Designing a small helical binder for FliS

The target was the flagellar protein FliS from Gemmatimonas.

Target sequence: MFTNAVIDADRQAPDPLSLLVRAYDRAIRACETFDHRGAIASISVLRDALDLDSPASRSFDSLYKWCLERVDAHDFMGAAQCLRTLRDAWRRASQPSPLVSPSTWDDLPIC

Starting binder sequence: MSEEERRRRRRREFRRWVKEALRDNASALIDVLEEIIRSAKDGADDEASRRFLRSLARLLKALREELDELAD

Folding the sequences together gives this model.
């Protein structure tokens, strides 16, 4: 459930794209931590955001269903990769944001 | 207004935003997804990966159709 906001369209409300990205991030983290129940719940939130009255929405739902199949097959990384793919597509599509700060080099120091 | 009514309203607003965002960002989503499909095709080595790529291609087709409707 997202925050309630007393906002109309002209007030430049908190960015709903960032709410969508956060929903993806939650699902990705559940997959990356092998949290089966959390992955099911968070992917279901993404599915609930769709209105299946258009082919694009039905296609997104098909991808989310694929992610649920990956989770049930214990391929959490496959599900996470799909979800990262979609999240990154949304980010790039709406803004060429230069947010490049991966935490992988924080993993490099052994000691 | 009840808590349940507030939750239903927020859900409806978010669904509407997602629908509008799909419409507004379809061209850019297509460009990004095409690049992803091109780079992933060489690495698809099992049925699940191939199913994923086919589903992504269907999404691309659906996005193009949605763009075509907006041009009307």
């Amino acid at each position: 459930m997202f925050t309630n906001a007393v906002i109309d369209a002209d007030r430049q409300a908190p960015d709903p794209l960032s709410l969508l990205v956060r929903a993806y991030d939650r699902a990705i983290r559940a997959c990356e931590t092998f949290d089966h129940r959390g992955a099911i719940a968070s992917i279901s939130v993404l599915r609930d955001a769709l209105d299946l009255d258009s082919p694009a929405s039905r296609s997104f739902d098909s991808l989310y269903k694929w992610c649920l199949e990956r989770v049930d097959a214990h391929d959490f990384m496959g599900a996470a990769q799909c979800l990262r793919t979609l999240r990154d597509a949304w980010r790039r599509a709406s803004q060429p944001s230069p947010l490049v700060s991966p935490s992988t080099w924080d993993d490099l120091p052994i000691c | 207004m009840s808590e349940e009514e507030r939750r239903r309203r927020r859900r409806r607003e978010f669904r509407r935003w997602v629908k509008e965002a799909l419409r507004d960002n379809a061209s850019a989503l297509i460009d990004v997804l095409e690049e992803i499909i091109r780079s992933a095709k060489d690495g698809a080595d099992d049925e699940a990966s191939r199913r994923f790529l086919r589903s992504l291609a269907r999404l691309l087709k659906a996005l193009r159709e949605e763009l075509d409707e907006l041009a009307d």

All structures and binding outcomes here were computed, not measured.

1. With p.Arg15Val + p.Ala62Leu, predicted binding suffered badly relative to the starting binder, the initial reference. Binder Arg15 had hydrogen-bonded to the backbone of target Asp48 and rested against Ala49, while binder Ala62 had no lasting contact. Valine cannot make that side-chain bond, but the variant could not be placed reliably, so the cause remained uncertain.

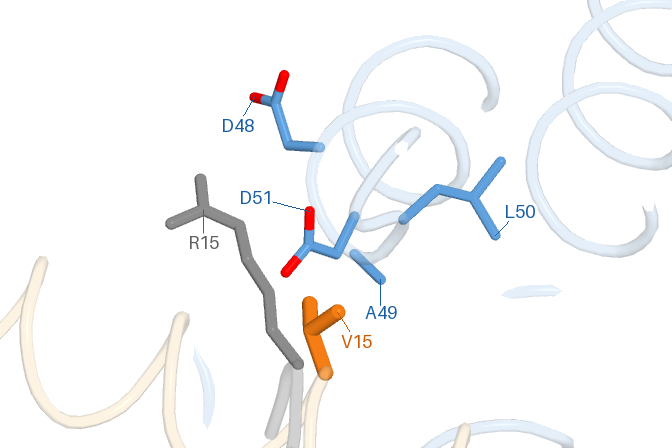
The p.Arg15Val variant laid onto the earlier pose near target Asp48, Ala49, Leu50 and Asp51, with the old side chain gray, the new one orange and target residues blue. Throughout, dashed lines are the polar contacts of just the one model drawn; the text goes by what most predictions agree on, which may be fewer bonds.

2. In the model, p.Ser55Leu + p.Glu66Asp appeared to boost binding greatly. Neither original residue had engaged the target steadily. Leu55 now lay against target Leu63 and Trp66, a hydrophobic surface suited to leucine, and Asp66 hydrogen-bonded to the backbone of target Ala56. The binder also shifted, its Arg15 gaining a salt bridge to target Asp51. Either swap could have contributed, and the pair became the reference.

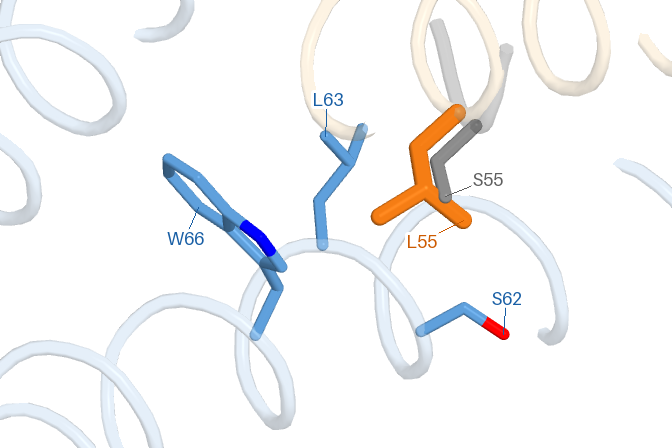
The p.Ser55Leu swap beside target Ser62, Leu63 and Trp66.

3. It seemed that p.Arg9Gln + p.Arg15Tyr + p.Ala62Asn + p.Leu63Phe left predicted affinity far lower. Tyr15 hydrogen-bonded to target Asp51 but lacked arginine's charge, and binder Lys19 lost its salt bridge to target Asp53. Asn62 traded contact with target Ala56 for a hydrogen bond to Ser59, Phe63 still met target Ala56, and position 9 stayed unengaged. Weaker charge pairing was a plausible cause.

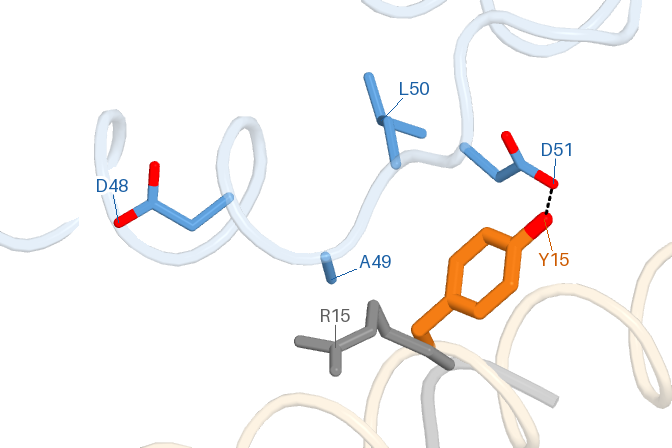
The p.Arg15Tyr swap beside target Asp48, Ala49, Leu50 and Asp51.

4. Under p.Phe52Leu + p.Leu55Trp, computed binding stayed about where it was. Leu52 kept target Trp66 and Cys82 and reached Gln81, but gave up Leu63 and Thr85. Trp55 added target Ser62 to the Leu63 and Trp66 contacts. Enlarging one hydrophobic residue may have offset shrinking its neighbor. The reference was retained.

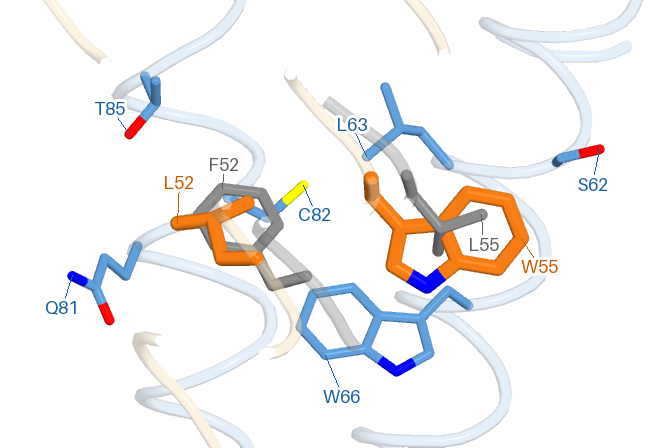
The p.Phe52Leu + p.Leu55Trp swaps among target Ser62, Leu63, Trp66, Gln81, Cys82 and Thr85.

5. The pair p.Val18Ile + p.Val32Leu merited a look because it sharply impaired predicted binding. Val18 had only grazed target Ala49 and Leu50, whereas Ile18 reached Leu20. Leu32 added target Ala93 to valine's contacts with Ala89 and Arg92. These gains did not explain the decline.

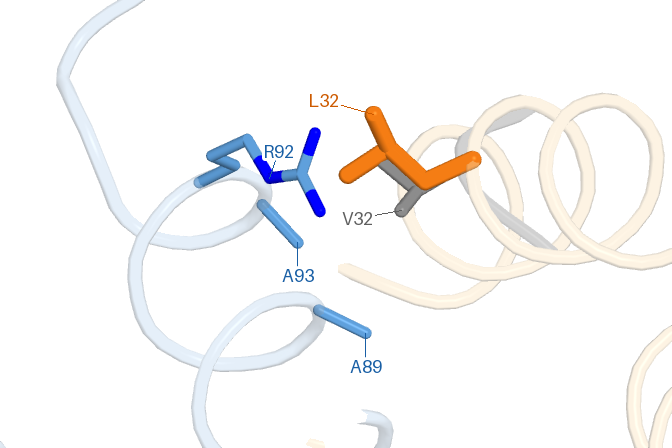
The p.Val32Leu swap beside target Ala89, Arg92 and Ala93.

6. With p.Asn25Asp + p.Val32Phe, modelled binding suffered heavily. Asn25 had skimmed target Ala93 and Ser94; Asp25 set a charge against nonpolar Ala93. Phe32 reached target Asp88 as well as Ala89 and Arg92. Together with the previous trial, this suggested limited room at binder position 32, although neither enlargement was tested alone.

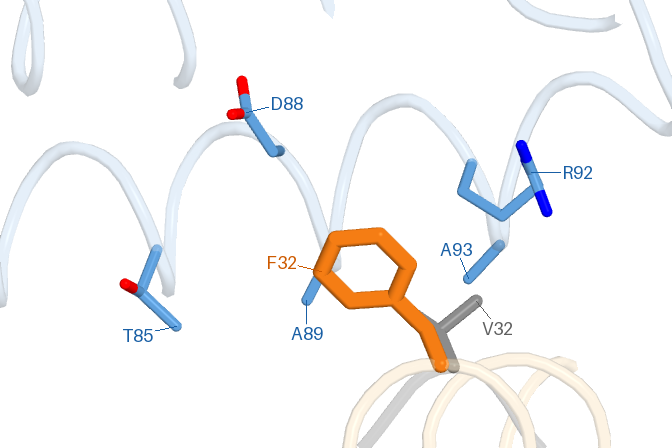
The p.Val32Phe swap beside target Thr85, Asp88, Ala89, Arg92 and Ala93.

7. By the calculation, p.Arg15His + p.Ala21Gly appeared to compromise binding. His15, likely uncharged, replaced the salt bridge to target Asp51 with a hydrogen bond. Gly21 lacked the methyl group that had rested on target Trp90 and scarcely reached the ring. Either loss could have mattered.

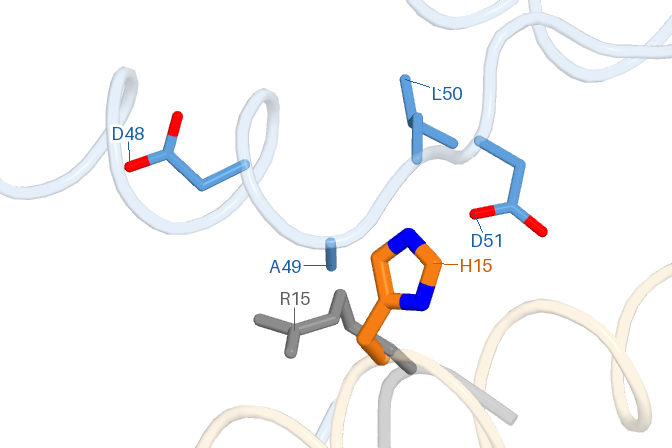
The p.Arg15His swap beside target Asp48, Ala49, Leu50 and Asp51.

8. It seemed that p.Arg9Gln + p.Trp17Val + p.Val18Leu + p.Leu59Phe left computed affinity lower. Val17 kept target Pro16 but lost tryptophan's contacts with Leu17 and Leu20. Leu18 gained hydrophobic contacts, including target Leu20 and Trp90, while Gln9 remained unengaged. Phe59 kept leucine's partners, target Ala56, Ser59, Phe60 and Leu63, and added a backbone hydrogen bond to Ser59. The shorter reach at position 17 was one possible cause.

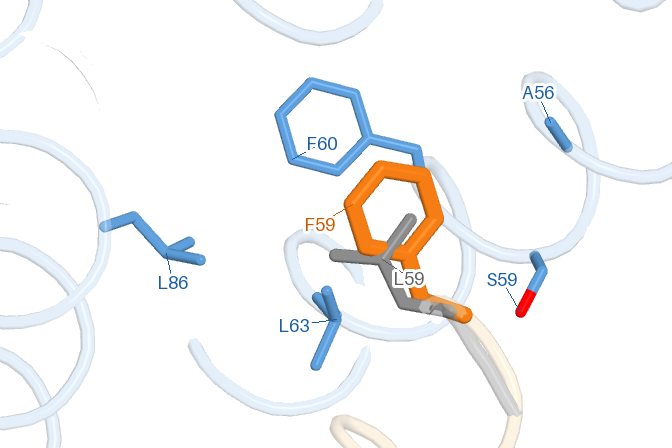
The p.Leu59Phe swap among target Ala56, Ser59, Phe60, Leu63 and Leu86.

9. Under p.Asn25Asp + p.Leu56Arg, predicted binding went down steeply. Binder Leu56 had leaned on target Leu63, and Asn25 had lain near target Ala93. Both swaps introduced charge beside nonpolar surface, where shedding water is costly. That explanation was tentative, as no dependable bound structure emerged.

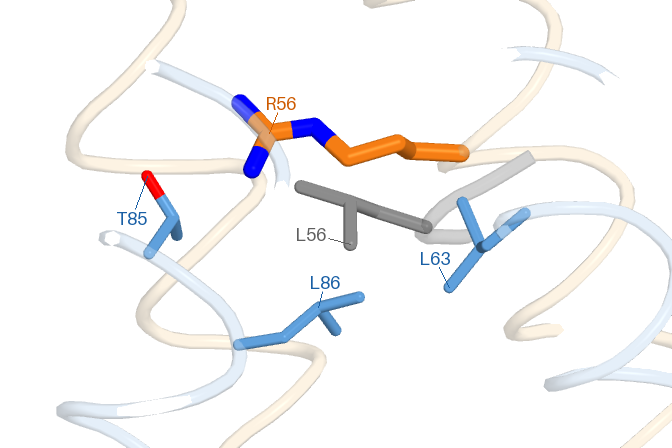
The p.Leu56Arg swap with target Leu63, Thr85 and Leu86.

10. The set p.Arg10Lys + p.Phe14Leu + p.Ile36Phe + p.Arg51Glu was notable for hardly moving predicted binding. Position 10 switched from target Gln12 to Leu19. Leu14 lost target Pro16 but kept Leu19, Leu20 and Ala49, and Phe36 still met target Thr85. Glu51 gave up a salt bridge to target Glu69 while hydrogen-bonding to Trp66. Preserved hydrophobic contacts may have explained the tolerance. The reference stood.

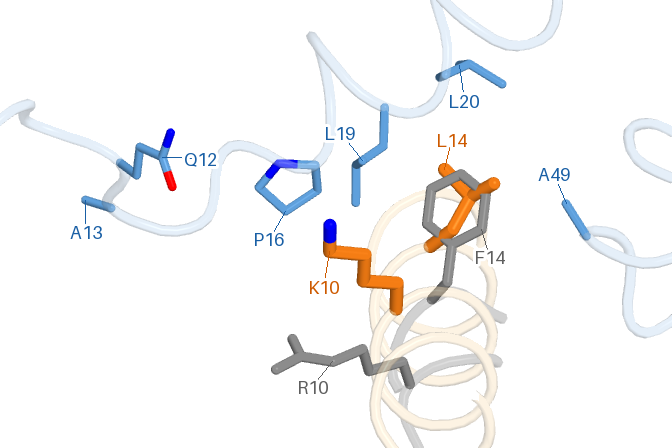
The p.Phe14Leu + p.Arg10Lys swaps near target Gln12, Ala13, Pro16, Leu19, Leu20 and Ala49.

11. With p.Arg15Gly + p.Ala48Tyr + p.Ala62Val + p.Glu65Phe, expected binding suffered severely. Gly15 abandoned the salt bridge to target Asp51, again a likely cost. The added bulk bought little: Tyr48 only brushed target Trp66 and Arg70, Val62 met target Pro55 and Ala56 as alanine had, and Phe65 found no stable partner.

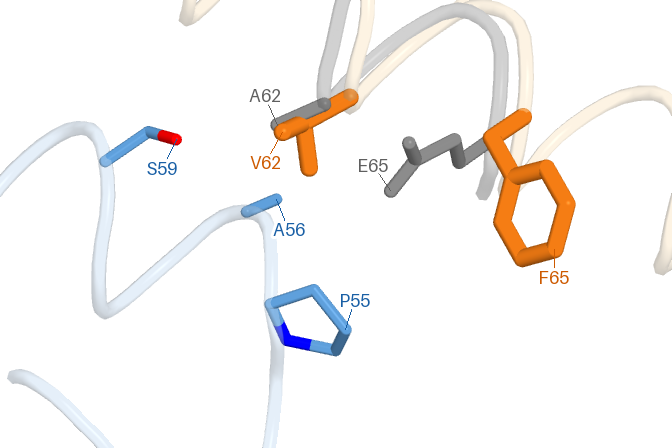
The p.Ala62Val + p.Glu65Phe swaps near target Pro55, Ala56 and Ser59.

12. In the prediction, p.Leu22Phe + p.Asp66Pro appeared to compromise binding greatly. Phe22 kept target Phe60 and Trp90 but exchanged Ser57 for Ala56. Pro66 lost the hydrogen bond to the backbone of target Ala56 and may have strained its helix. Binder Arg15 and Lys19 also lost their salt bridges, so the disturbance spread beyond the swapped sites.

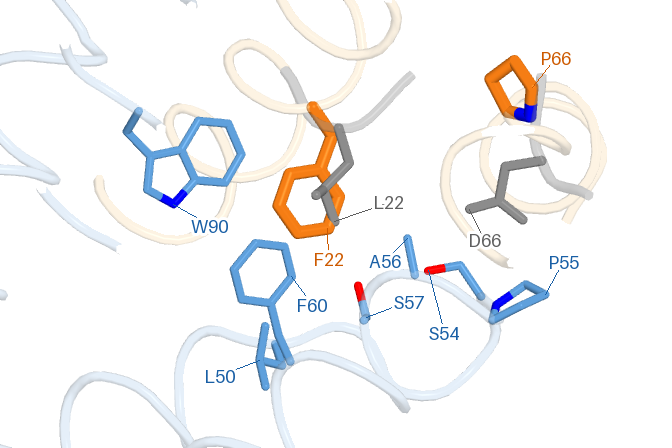
The p.Leu22Phe + p.Asp66Pro swaps near target Leu50, Ser54, Pro55, Ala56, Ser57, Phe60 and Trp90.

13. It seemed that p.Phe14Tyr + p.Leu29Ile + p.Leu59Pro + p.Asp66Val left modelled affinity much lower. No trustworthy pose was found. Phe14 had occupied the patch around target Leu19 and Leu20, Leu29 had met target Ala89, Trp90 and Ala93, and Asp66 had supplied a hydrogen bond that valine's side chain cannot. Proline at position 59, within a helix facing target Phe60 and Leu63, was a strong suspect because it interrupts helical hydrogen bonding.

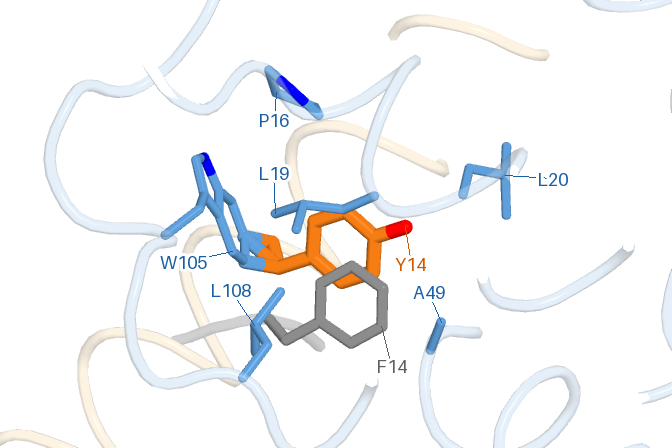
The p.Phe14Tyr swap with target Pro16, Leu19, Leu20, Ala49, Trp105 and Leu108.

14. Under p.Asn25Tyr + p.Ala62Gly, predicted binding went up. Where asparagine had made only glancing contact, Tyr25 spread across target Leu17, Trp90, Ala93 and Ser94, a largely nonpolar surface suited to a ring. Gly62 drew back from target Pro55 and Ala56, perhaps letting its helix settle, since binder Arg58 and Asp66 gained hydrogen bonds to target Ser59 and Ser54, respectively. Both swaps entered the reference, their separate effects unknown.

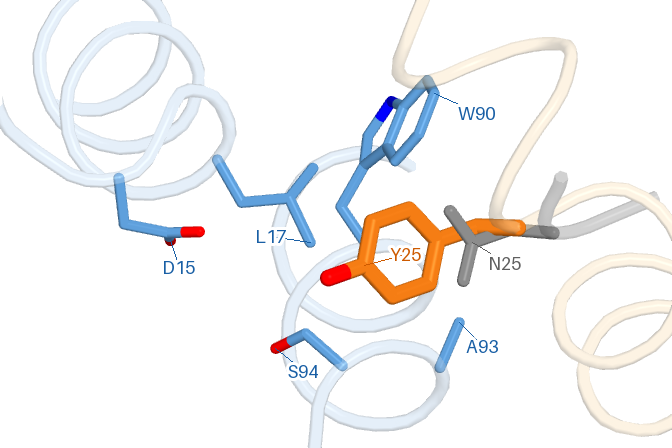
The p.Asn25Tyr swap beside target Asp15, Leu17, Trp90, Ala93 and Ser94.

15. The set p.Arg15Leu + p.Ala28Gly + p.Arg51Gln + p.Leu56Phe merited attention because it strongly impaired computed binding. Leu15 lost the salt bridge to target Asp51 and hydrogen bonds to the backbone of Asp48 and Leu50. Gly28 loosened contact with target Ala93, and Gln51 lost the salt bridge to target Glu69. Phe56 reached beyond target Leu63 to Cys82, Thr85 and Leu86, but binder Phe52 and Leu59 shed contacts, possibly through crowding.

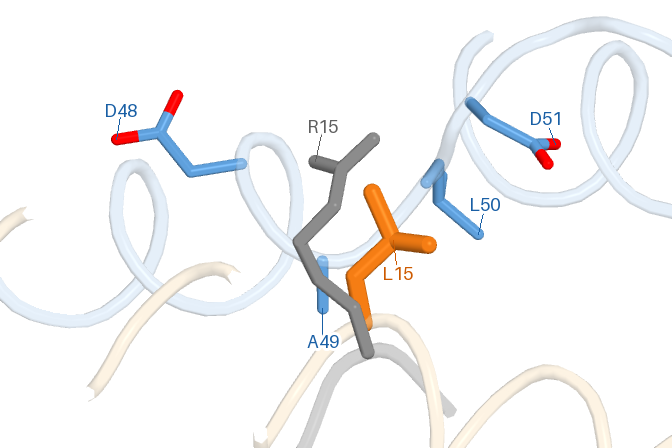
The p.Arg15Leu swap beside target Asp48, Ala49, Leu50 and Asp51.

16. With p.Phe52Thr + p.Glu65Pro, predicted binding suffered greatly. Small, polar Thr52 touched target Gln81 and Cys82 but no longer Leu63, Trp66 or Thr85. Unlike the leucine tolerated earlier, it left the Trp66 ring, a plausible cost. Pro65 lost target Pro55 and may have distorted its helix. The binder shifted, and its Tyr25 parted from target Trp90.

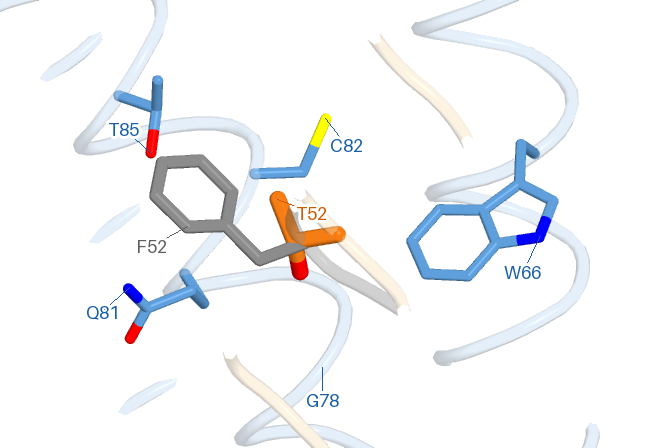
The p.Phe52Thr swap near target Trp66, Gly78, Gln81, Cys82 and Thr85, with the old binder laid onto the new pose.

17. In the model, p.Trp17Met + p.Ala21Leu + p.Ala48Ile + p.Glu65Ala appeared to boost binding. Met17 preserved contact with target Pro16 and Leu19, and Ala65 with target Pro55. Leu21 extended from target Trp90 to Pro16, Leu17 and Leu20, while Ile48 settled against target Trp66, which alanine had hardly reached. Fuller hydrophobic coverage probably helped, though no swap was isolated. This variant became the reference.

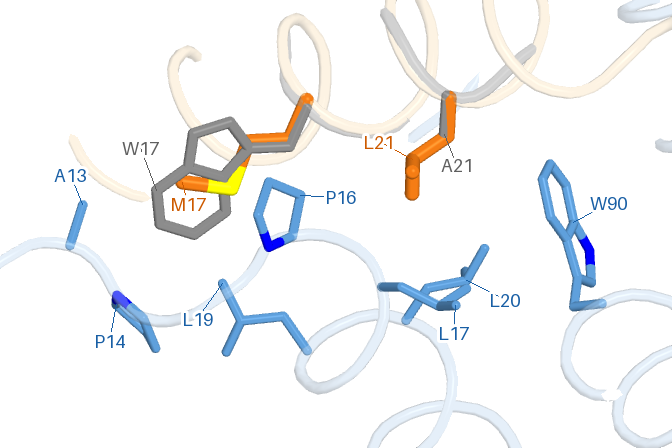
The p.Trp17Met + p.Ala21Leu swaps near target Ala13, Pro14, Pro16, Leu17, Leu19, Leu20 and Trp90.

The best design overall combined the swaps of trials 2, 14 and 17. It had a confidently modelled interface and was predicted to bind far better than the starting binder.

Final binder sequence: MSEEERRRRRRREFRRMVKELLRDYASALIDVLEEIIRSAKDGADDEISRRFLRLLARLLKGLRADLDELAD

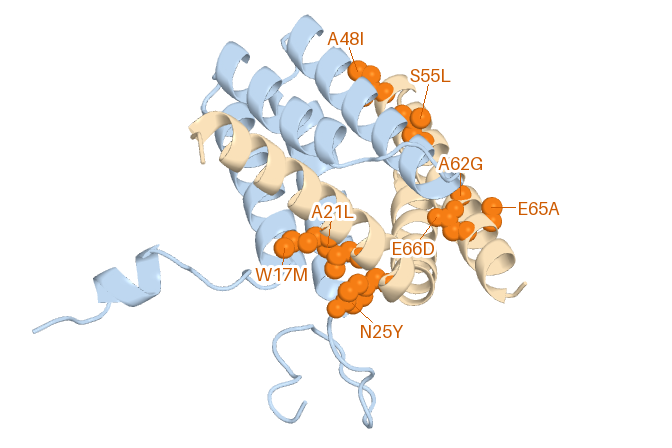
The final complex, with the target pale blue, the binder pale orange and side chains that differ from the start as orange spheres.

The predictions favored hydrophobic coverage from both binder helices. On the first, Phe14, Met17 and Leu21 covered the target's Pro16 to Leu20 patch, while Leu21, Leu22, Tyr25 and Leu29 surrounded target Trp90, and compact Val32 lay against target Ala89 and Arg92. On the second, Ile48, Phe52, Leu55, Leu56 and Leu59 covered the surface formed by target Phe60, Leu63 and Trp66. Binder positions 14, 52 and 55 accepted other sizable hydrophobic residues in the combinations tried.

The favored polar contacts were binder Arg15 and Lys19 against the acidic target loop bearing Asp51 and Asp53, and binder Asp66 hydrogen-bonded to target Ser54 and Ala56. Every variant lacking Arg15 was predicted to bind worse. Other binder features to avoid, on this computed evidence, were larger residues at 32 or 62, aspartate at 25, arginine or phenylalanine at 56, threonine at 52 and proline in the second helix. Because swaps always came in groups, each of these preferences remained an inference.